The starting design is a 66-residue, three-helix minibinder modelled against the outer-membrane lipoprotein carrier protein of Wigglesworthia glossinidia brevipalpis.

Target: FSSISDSSGILSERLNLINSFYSTVRQKVTSSSGDIVQESKGEIWIKKPNLFKSILFSPYENIASSDGNTLWLYDSETNQVTINWIKNIISDSPLYLIIKNNKNSWENFNIKNINDTFYIYSKKLNSSFRKITIIIDKKGILKNLIILSNTNYKTYYTFNIKKTIISSDFNFNFKIPKGAYIDDQR

Starting binder: MVKIDSREDALRDFAAGWVRNHRMFMGLISEREKKYMRGELSRFMRQIGYDVPDEELDRAIEKAIG

This is the structural model for those sequences.
Amino acid sequence: FSSISDSSGILSERLNLINSFYSTVRQKVTSSSGDIVQESKGEIWIKKPNLFKSILFSPYENIASSDGNTLWLYDSETNQVTINWIKNIISDSPLYLIIKNNKNSWENFNIKNINDTFYIYSKKLNSSFRKITIIIDKKGILKNLIILSNTNYKTYYTFNIKKTIISSDFNFNFKIPKGAYIDDQR
Amino acid sequence: MVKIDSREDALRDFAAGWVRNHRMFMGLISEREKKYMRGELSRFMRQIGYDVPDEELDRAIEKAIG
Repeated sequence: FSSISDSSGILSERLNLINSFYSTVRQKVTSSSGDIVQESKGEIWIKKPNLFKSILFSPYENIASSDGNTLWLYDSETNQVTINWIKNIISDSPLYLIIKNNKNSWENFNIKNINDTFYIYSKKLNSSFRKITIIIDKKGILKNLIILSNTNYKTYYTFNIKKTIISSDFNFNFKIPKGAYIDDQR
Repeated sequence: MVKIDSREDALRDFAAGWVRNHRMFMGLISEREKKYMRGELSRFMRQIGYDVPDEELDRAIEKAIG
């Protein structure tokens, strides 16, 4: 293994190459017993600092969207939307830790790597996750993200990045469907 | 909206939708999120005419998590 300081620096350098991307994505969640409890596939658009949109199917559509300030989470099967300020929830999201990647993002974590695979361990006993595994190459191309929760659930993301530039007219906003139940957490 | 035929269906389906939304974005469900969800699930159920005890709300959330 590289030293912890070497691995952290290498990971940060690779993550700093990410400014934006469009990817297809597959998500799988397994329980502590290894049973699949959720599986979805679709598309994701990310543009730093806080712009993103994901459209995933399992098989009904789920949309997550942020315009930089407001976050919308929409479940089409039940026609429910959650609204929050992105700043209120950003610190607890493993995906956001990776995309944000600021100087202080990693100070509470031990990081080791073997080649392009990085293992991130929380130093905090009360963290919502125990371990994050990231596969990211020297060019900053994110391939995999695995999150081991503190209850031993595993969430697997597999990315197939198609573009690293997103059109300036791409719409990160969300229009709430008529009749949706609104869970407004702002 | 998916048609909801019974109290039990409404409780199950709404909790499942909330879990799908948050798990997709967060990649996990935190204890803080479960506590918040209990309140919203109660509010939703009351809006459709049911007053659901906290213990039953918690069971529905845990079942939705899997």

The binder's first helix supplies most of the interface, setting M24 and F25 against hydrophobic target strands and R20 beside the target's acidic D75 and E77. The following loop adds G27 and L28, while the second helix lies by target Y181 and D183. All structures and binding outcomes here come from computation, not from measurement. Each design is compared with the parent, the best design up to that point, and mutations always refer to the binder.

G27, just past the first helix, makes a backbone hydrogen bond to target T155. Is G27M worth making?

Prediction: Probably not; binding is expected to fall sharply. The methionine lies against target I89, the T155 bond is gone, and binder H22 and R23 lose contacts. A long side chain probably cannot fit here without displacing the loop.

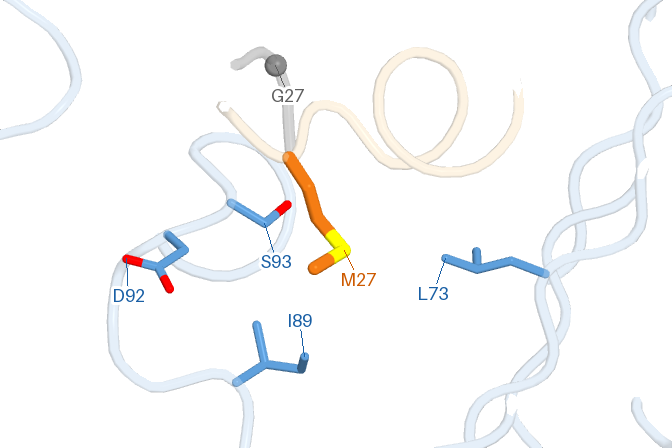
G27M, with the old side chain in gray, the new one in orange, and target L73, I89, D92 and S93 in blue. Throughout, dashed lines are the polar contacts of just the one model drawn; the text follows the consensus of the predictions, so the two can differ.

G17, in the first helix, only grazes target D75, T78 and Q80. How does G17N look for binding?

Prediction: Poor, with a large drop in computed binding. The binder adopts a different pose, in which the asparagine hydrogen-bonds to target Q38 and touches P59. The original pose may leave too little room for it.

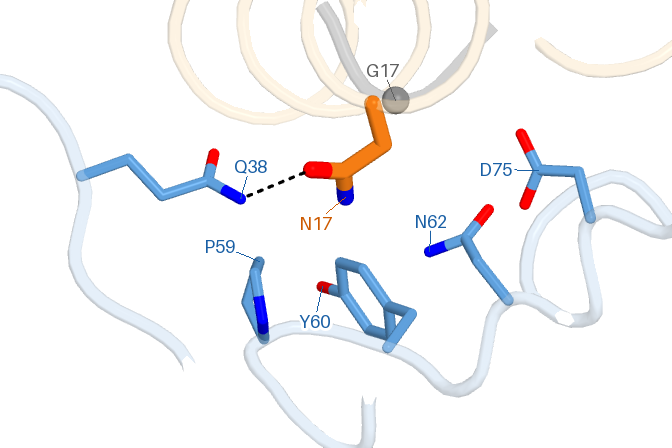
G17N, with target Q38, P59, Y60, N62 and D75.

I4, in the binder's opening loop, has no consistent contact with the target. Does the binder bind better with I4F?

Prediction: Yes, modelled binding is better, and this design becomes the parent. The phenylalanine rests on target Y181, as does binder M1, while binder V2 reaches target T78 and N79. The gain may come from the whole loop settling against the target.

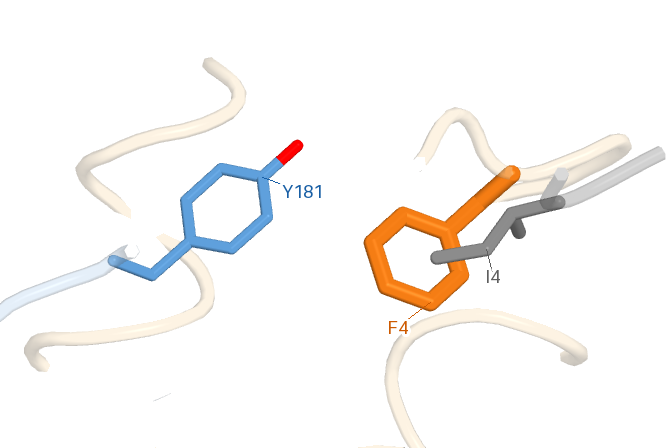
I4F beside target Y181.

W18 in the first helix brushes target Q80, and the terminal G66 makes a backbone hydrogen bond to target Y153. Do W18L and G66Q together leave binding better or worse than the parent's?

Prediction: Better, as computed, and both are carried forward. The new residues touch the target only lightly, while binder N21 gains contact with target Y74 and D75, and binder R43 with Q185. Neither mutation can be credited alone.

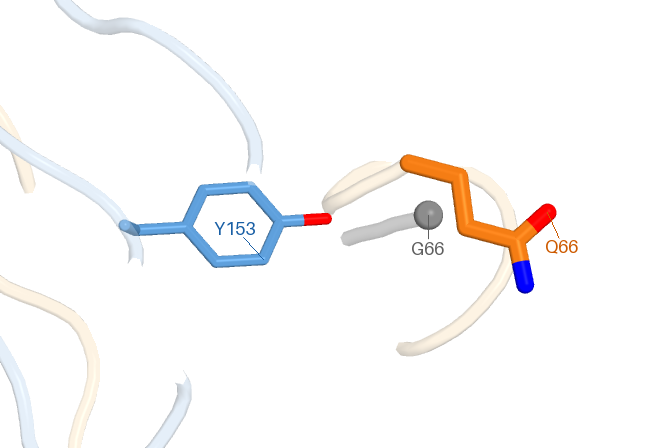
G66Q beside target Y153.

N21, in the first helix, hydrogen-bonds to target N62 and lies against L73, Y74 and D75. Is N21S worthwhile?

Prediction: Not for binding; little change is expected, so the parent stays. Serine keeps the N62 bond and the L73 contact, which suggests that a smaller polar residue can do the job.

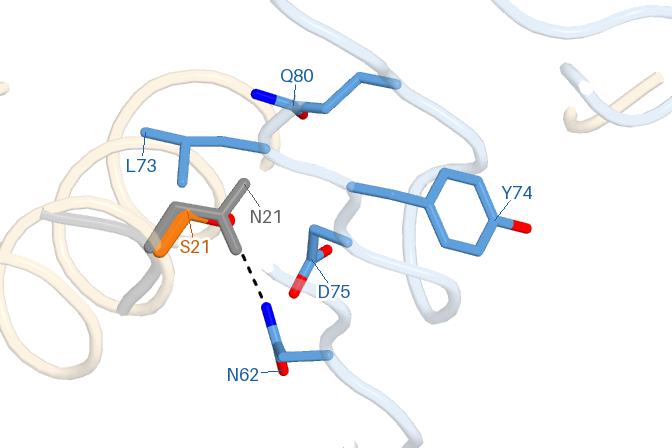
N21S among target N62, L73, Y74, D75 and Q80.

M26 in the first helix touches target S93, and I48 in the second touches target Y181. How do M26Q and I48M look together?

Prediction: Unremarkable, with modelled binding about the same, and neither is kept. Glutamine hydrogen-bonds to target S93 and meets I90, while methionine stays on Y181. Each seems to fill its predecessor's place, though opposing effects could also cancel.

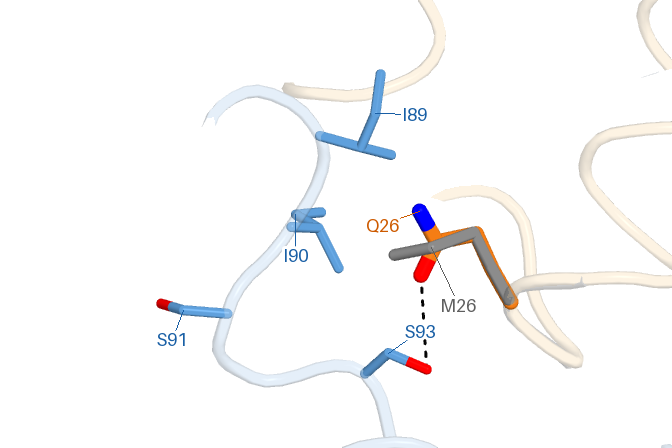
M26Q, with target I89, I90, S91 and S93.

The parent's L18 sits at the edge of target Q80 and T82. Does L18Q improve binding?

Prediction: No, computed binding is about the same, and leucine stays. Glutamine also just skims Q80, so this position appears not to need a hydrophobic side chain.

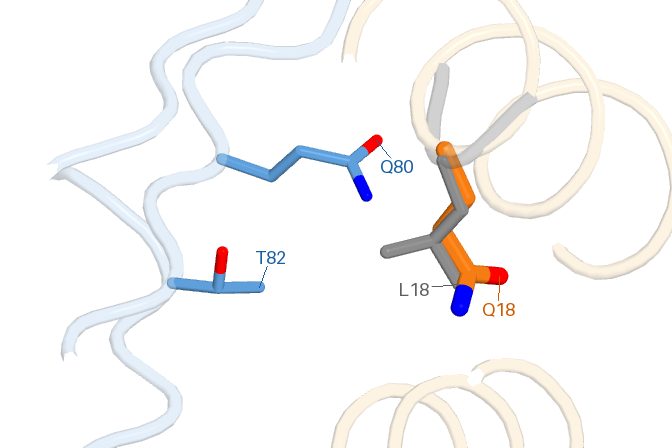
L18Q near target Q80 and T82.

V2, in the opening loop, touches target T78 and makes a backbone hydrogen bond to Y181. Is binding better or worse with V2W?

Prediction: Neither; the two designs are modelled as about equal. Tryptophan gives up both contacts and only grazes target E77, while binder M1 shifts from target Y181 to N79. The loop seems able to rearrange at little cost.

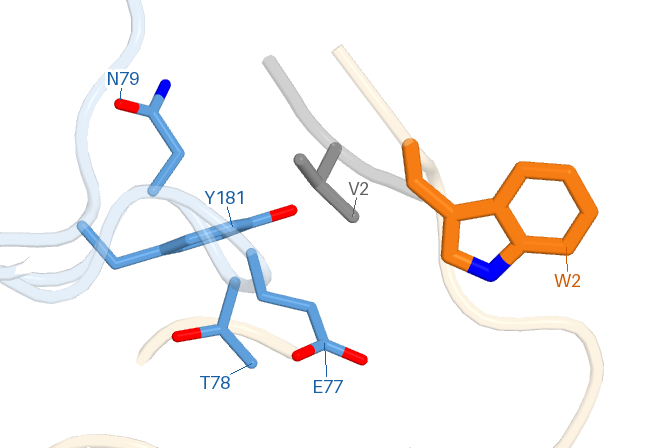
V2W, with target E77, T78, N79 and Y181.

V19, in the first helix, makes only glancing contact with target Q38. Is there a case for V19S?

Prediction: Not for binding, which is expected to hold level. Serine has no lasting target contact, consistent with a position that contributes little directly.

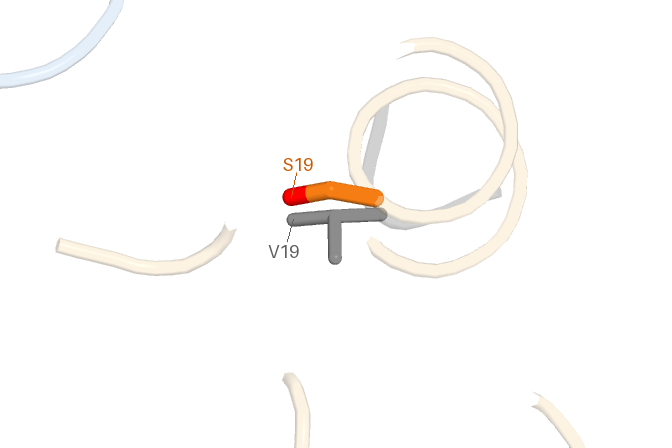
V19S, with no target residue close enough to be drawn.

F44, in the second helix, covers target Q80, T82, Y181, I182 and D183. How does F44L look?

Prediction: Unremarkable; computed binding hardly moves. Leucine covers less of the patch but still reaches Q80 and Y181, which may be the part that matters most. The parent keeps phenylalanine.

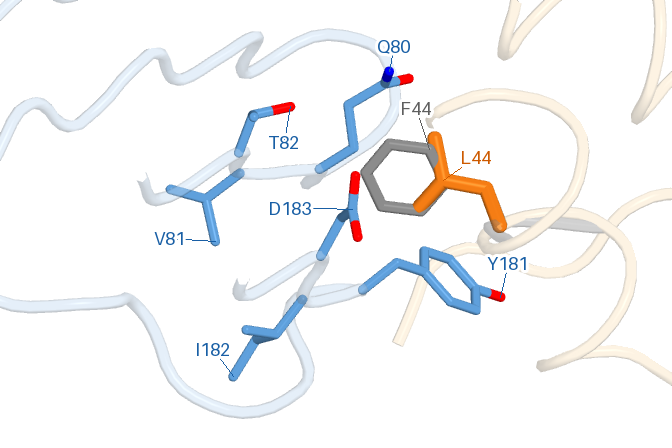
F44L, with target Q80, T82, Y181, I182 and D183.

The parent's F4 rests on target Y181. Does the binder do better with F4L?

Prediction: No, about the same binding is expected, and F4 stays. Leucine scarcely reaches Y181, and binder M1 and V2 rearrange their contacts. An aromatic ring therefore seems unnecessary, and the contacts do not clearly explain why leucine matches phenylalanine when isoleucine fell short.

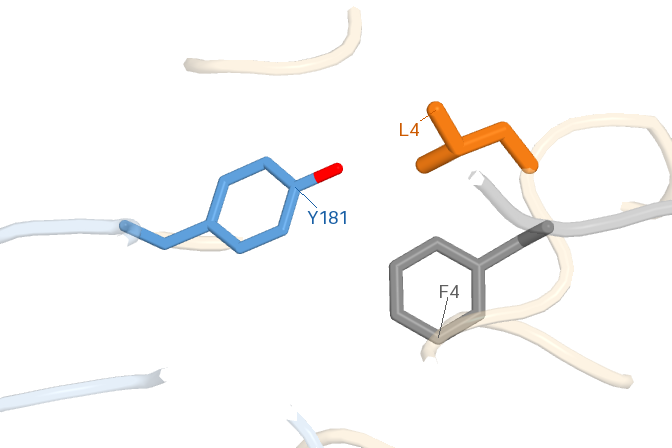
F4L beside target Y181.

Binder G27 still holds target T155 through its backbone. Does G27S leave binding better or worse?

Prediction: Neither; modelled binding is about equal, and glycine stays. Serine preserves the T155 bond, touches target P94 and hydrogen-bonds to Y157, while binder R23 and M24 lose their backbone bonds to that tyrosine. The site apparently accepts a small side chain where methionine is too large.

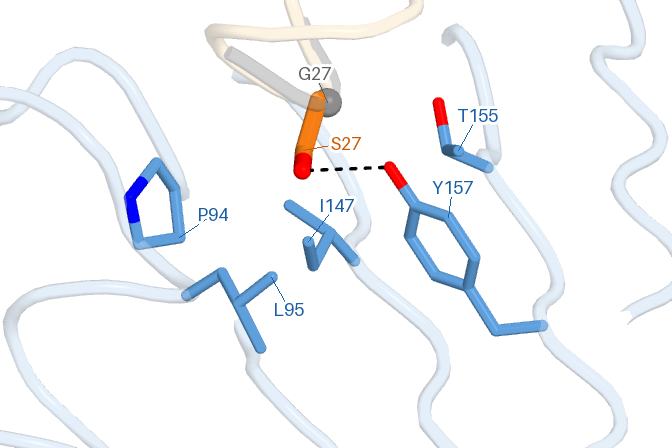
G27S among target P94, L95, I147, T155 and Y157.

Y36, in the second helix, hydrogen-bonds to target N84. Is Y36I worth making?

Prediction: Probably, yes. A slight gain in binding is predicted, and this becomes the parent. Isoleucine loses the bond and only brushes target I89, while binder R32 gains a hydrogen bond to the backbone of target N88. That bond also appears in designs with no gain, so the contacts leave the result unexplained.

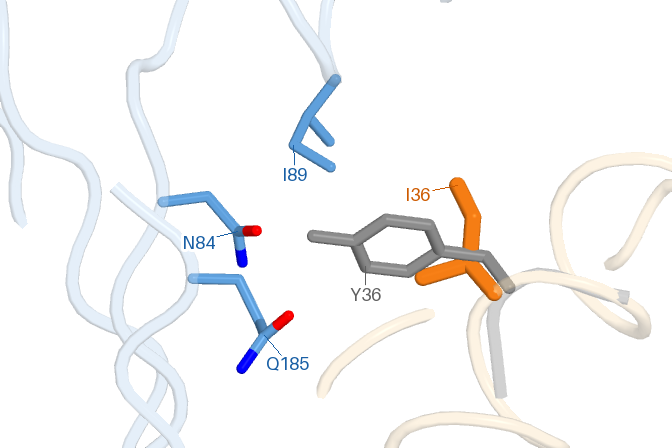
Y36I, with target N84, I89 and Q185.

F14, in the first helix, lies against target Q80 and Y181 and makes a backbone hydrogen bond to Q80. How does F14V look for binding?

Prediction: A little poorer, with a slight fall in computed binding. Valine keeps the backbone bond but loses the side-chain packing, probably because it is too short to span the gap.

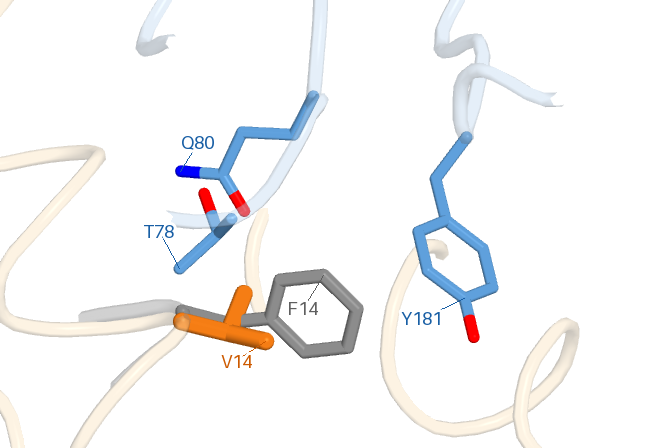
F14V, with target T78, Q80 and Y181.

In the second helix, E40 touches target T82 and sits near the like-charged D183, while F44 covers the patch around target Q80 and Y181. Is binding better with E40N and F44Y?

Prediction: No, it is computed to be about the same, and neither is kept. Asparagine replaces the repulsion with a hydrogen bond to D183, and tyrosine adds one to the backbone of target V81. New hydrogen bonds may merely repay the cost of taking polar groups out of water.

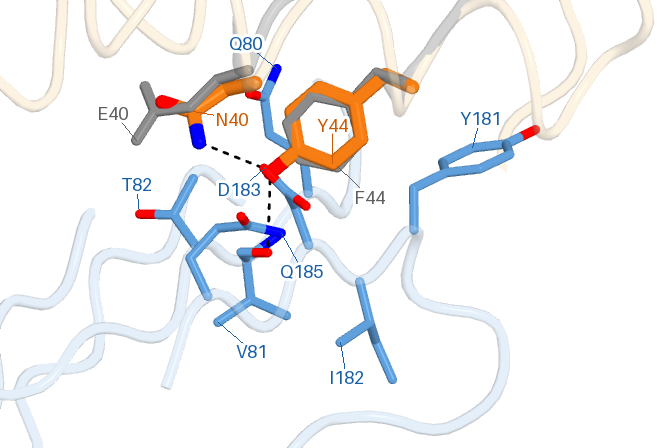
E40N and F44Y, with target Q80, V81, T82, Y181 and D183.

F25, in the first helix, nestles among target F52, A64, L71, L73, I86, I89 and I90. Is binding better or worse with F25V?

Prediction: Neither; it is expected to be about equal, and F25 stays. Valine retains L73 and I90 and gains a backbone hydrogen bond to target S93. Small adjustments may compensate, but the contacts do not fully explain why so much packing can be spared.

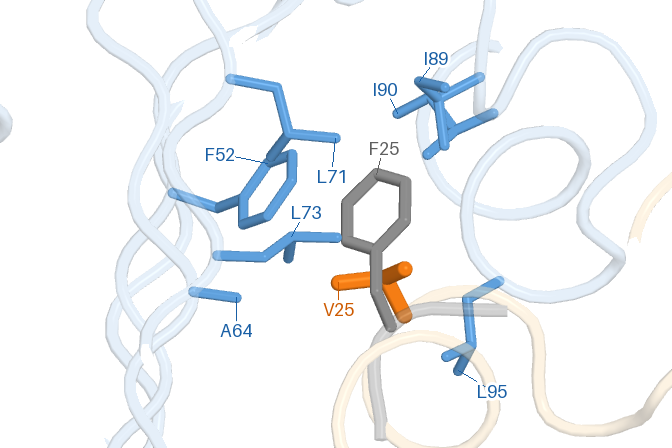
F25V among target F52, A64, L71, L73, I89 and I90.

D13, in the first helix, lightly touches target T78 and Q80. Is D13R worthwhile?

Prediction: Probably, yes. Binding is predicted to rise slightly, and this design becomes the parent. Arginine forms a salt bridge with target E77, and a long, positive side chain plausibly suits this acidic loop better than a negative one.

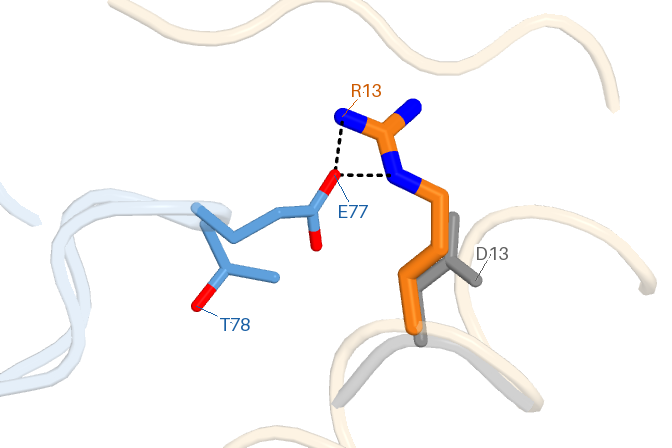
D13R beside target E77 and T78.

The parent's R13 pairs with target E77. How does R13Y look?

Prediction: Somewhat poor; modelled binding slips slightly, so arginine stays. Tyrosine loses the salt bridge and only skims target E77, T78 and Q80. This suggests that charge matters more than bulk here.

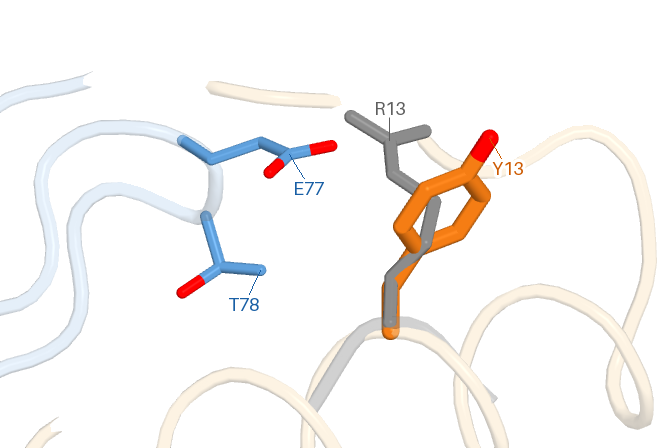
R13Y beside target E77 and T78.

With R13 in place, binder F25 contacts target F52, L71, L73 and I89. Does F25V improve binding in this parent?

Prediction: No, computed binding is again about the same, and the parent stands. As before, valine touches target L73 and I90 and bonds through its backbone to S93. The pocket seems to accept either hydrophobic residue.

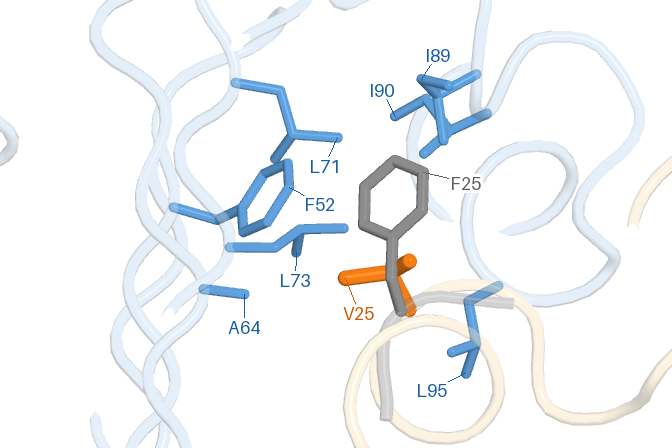
F25V, with target F52, L71, L73, I89, I90 and L95.

The best design overall carries I4F, D13R, W18L, Y36I and G66Q. It is predicted to bind far better than the starting design, and its interface is modelled with confidence.

Final binder: MVKFDSREDALRRFAAGLVRNHRMFMGLISEREKKIMRGELSRFMRQIGYDVPDEELDRAIEKAIQ

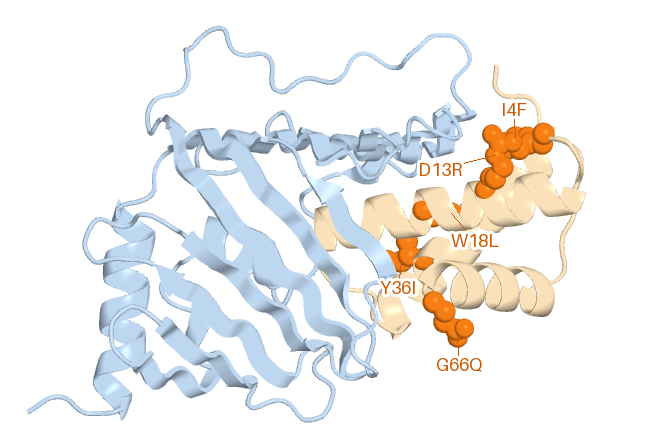
The whole final complex, with the target in pale blue, the binder in pale orange, and side chains that differ from the start as orange spheres.

For this target, the predictions favor a binder whose first helix and following loop carry the interface. Hydrophobic M24, F25 and L28 meet the target around L56, L73 and P94, with valine serving as well as phenylalanine at binder position 25. A small polar residue at 21, asparagine or serine, bonds to target N62. Positive charge suits the target's D75 and E77, where binder R20 forms salt bridges and arginine at 13 adds a slight predicted gain.

Around target Y181, the favored binder gathers sizeable nonpolar or aromatic side chains: phenylalanine at 14, and phenylalanine or leucine at 4 and 44. Isoleucine is slightly preferred to tyrosine at binder position 36, while 2, 18 and 19 tolerate the single mutations tried. The predictions argue mildly against valine at 14 or giving up the positive charge at 13. They argue most strongly against crowding the binder's two glycines in the main interface: 17 is best left as glycine, and 27 as glycine or serine.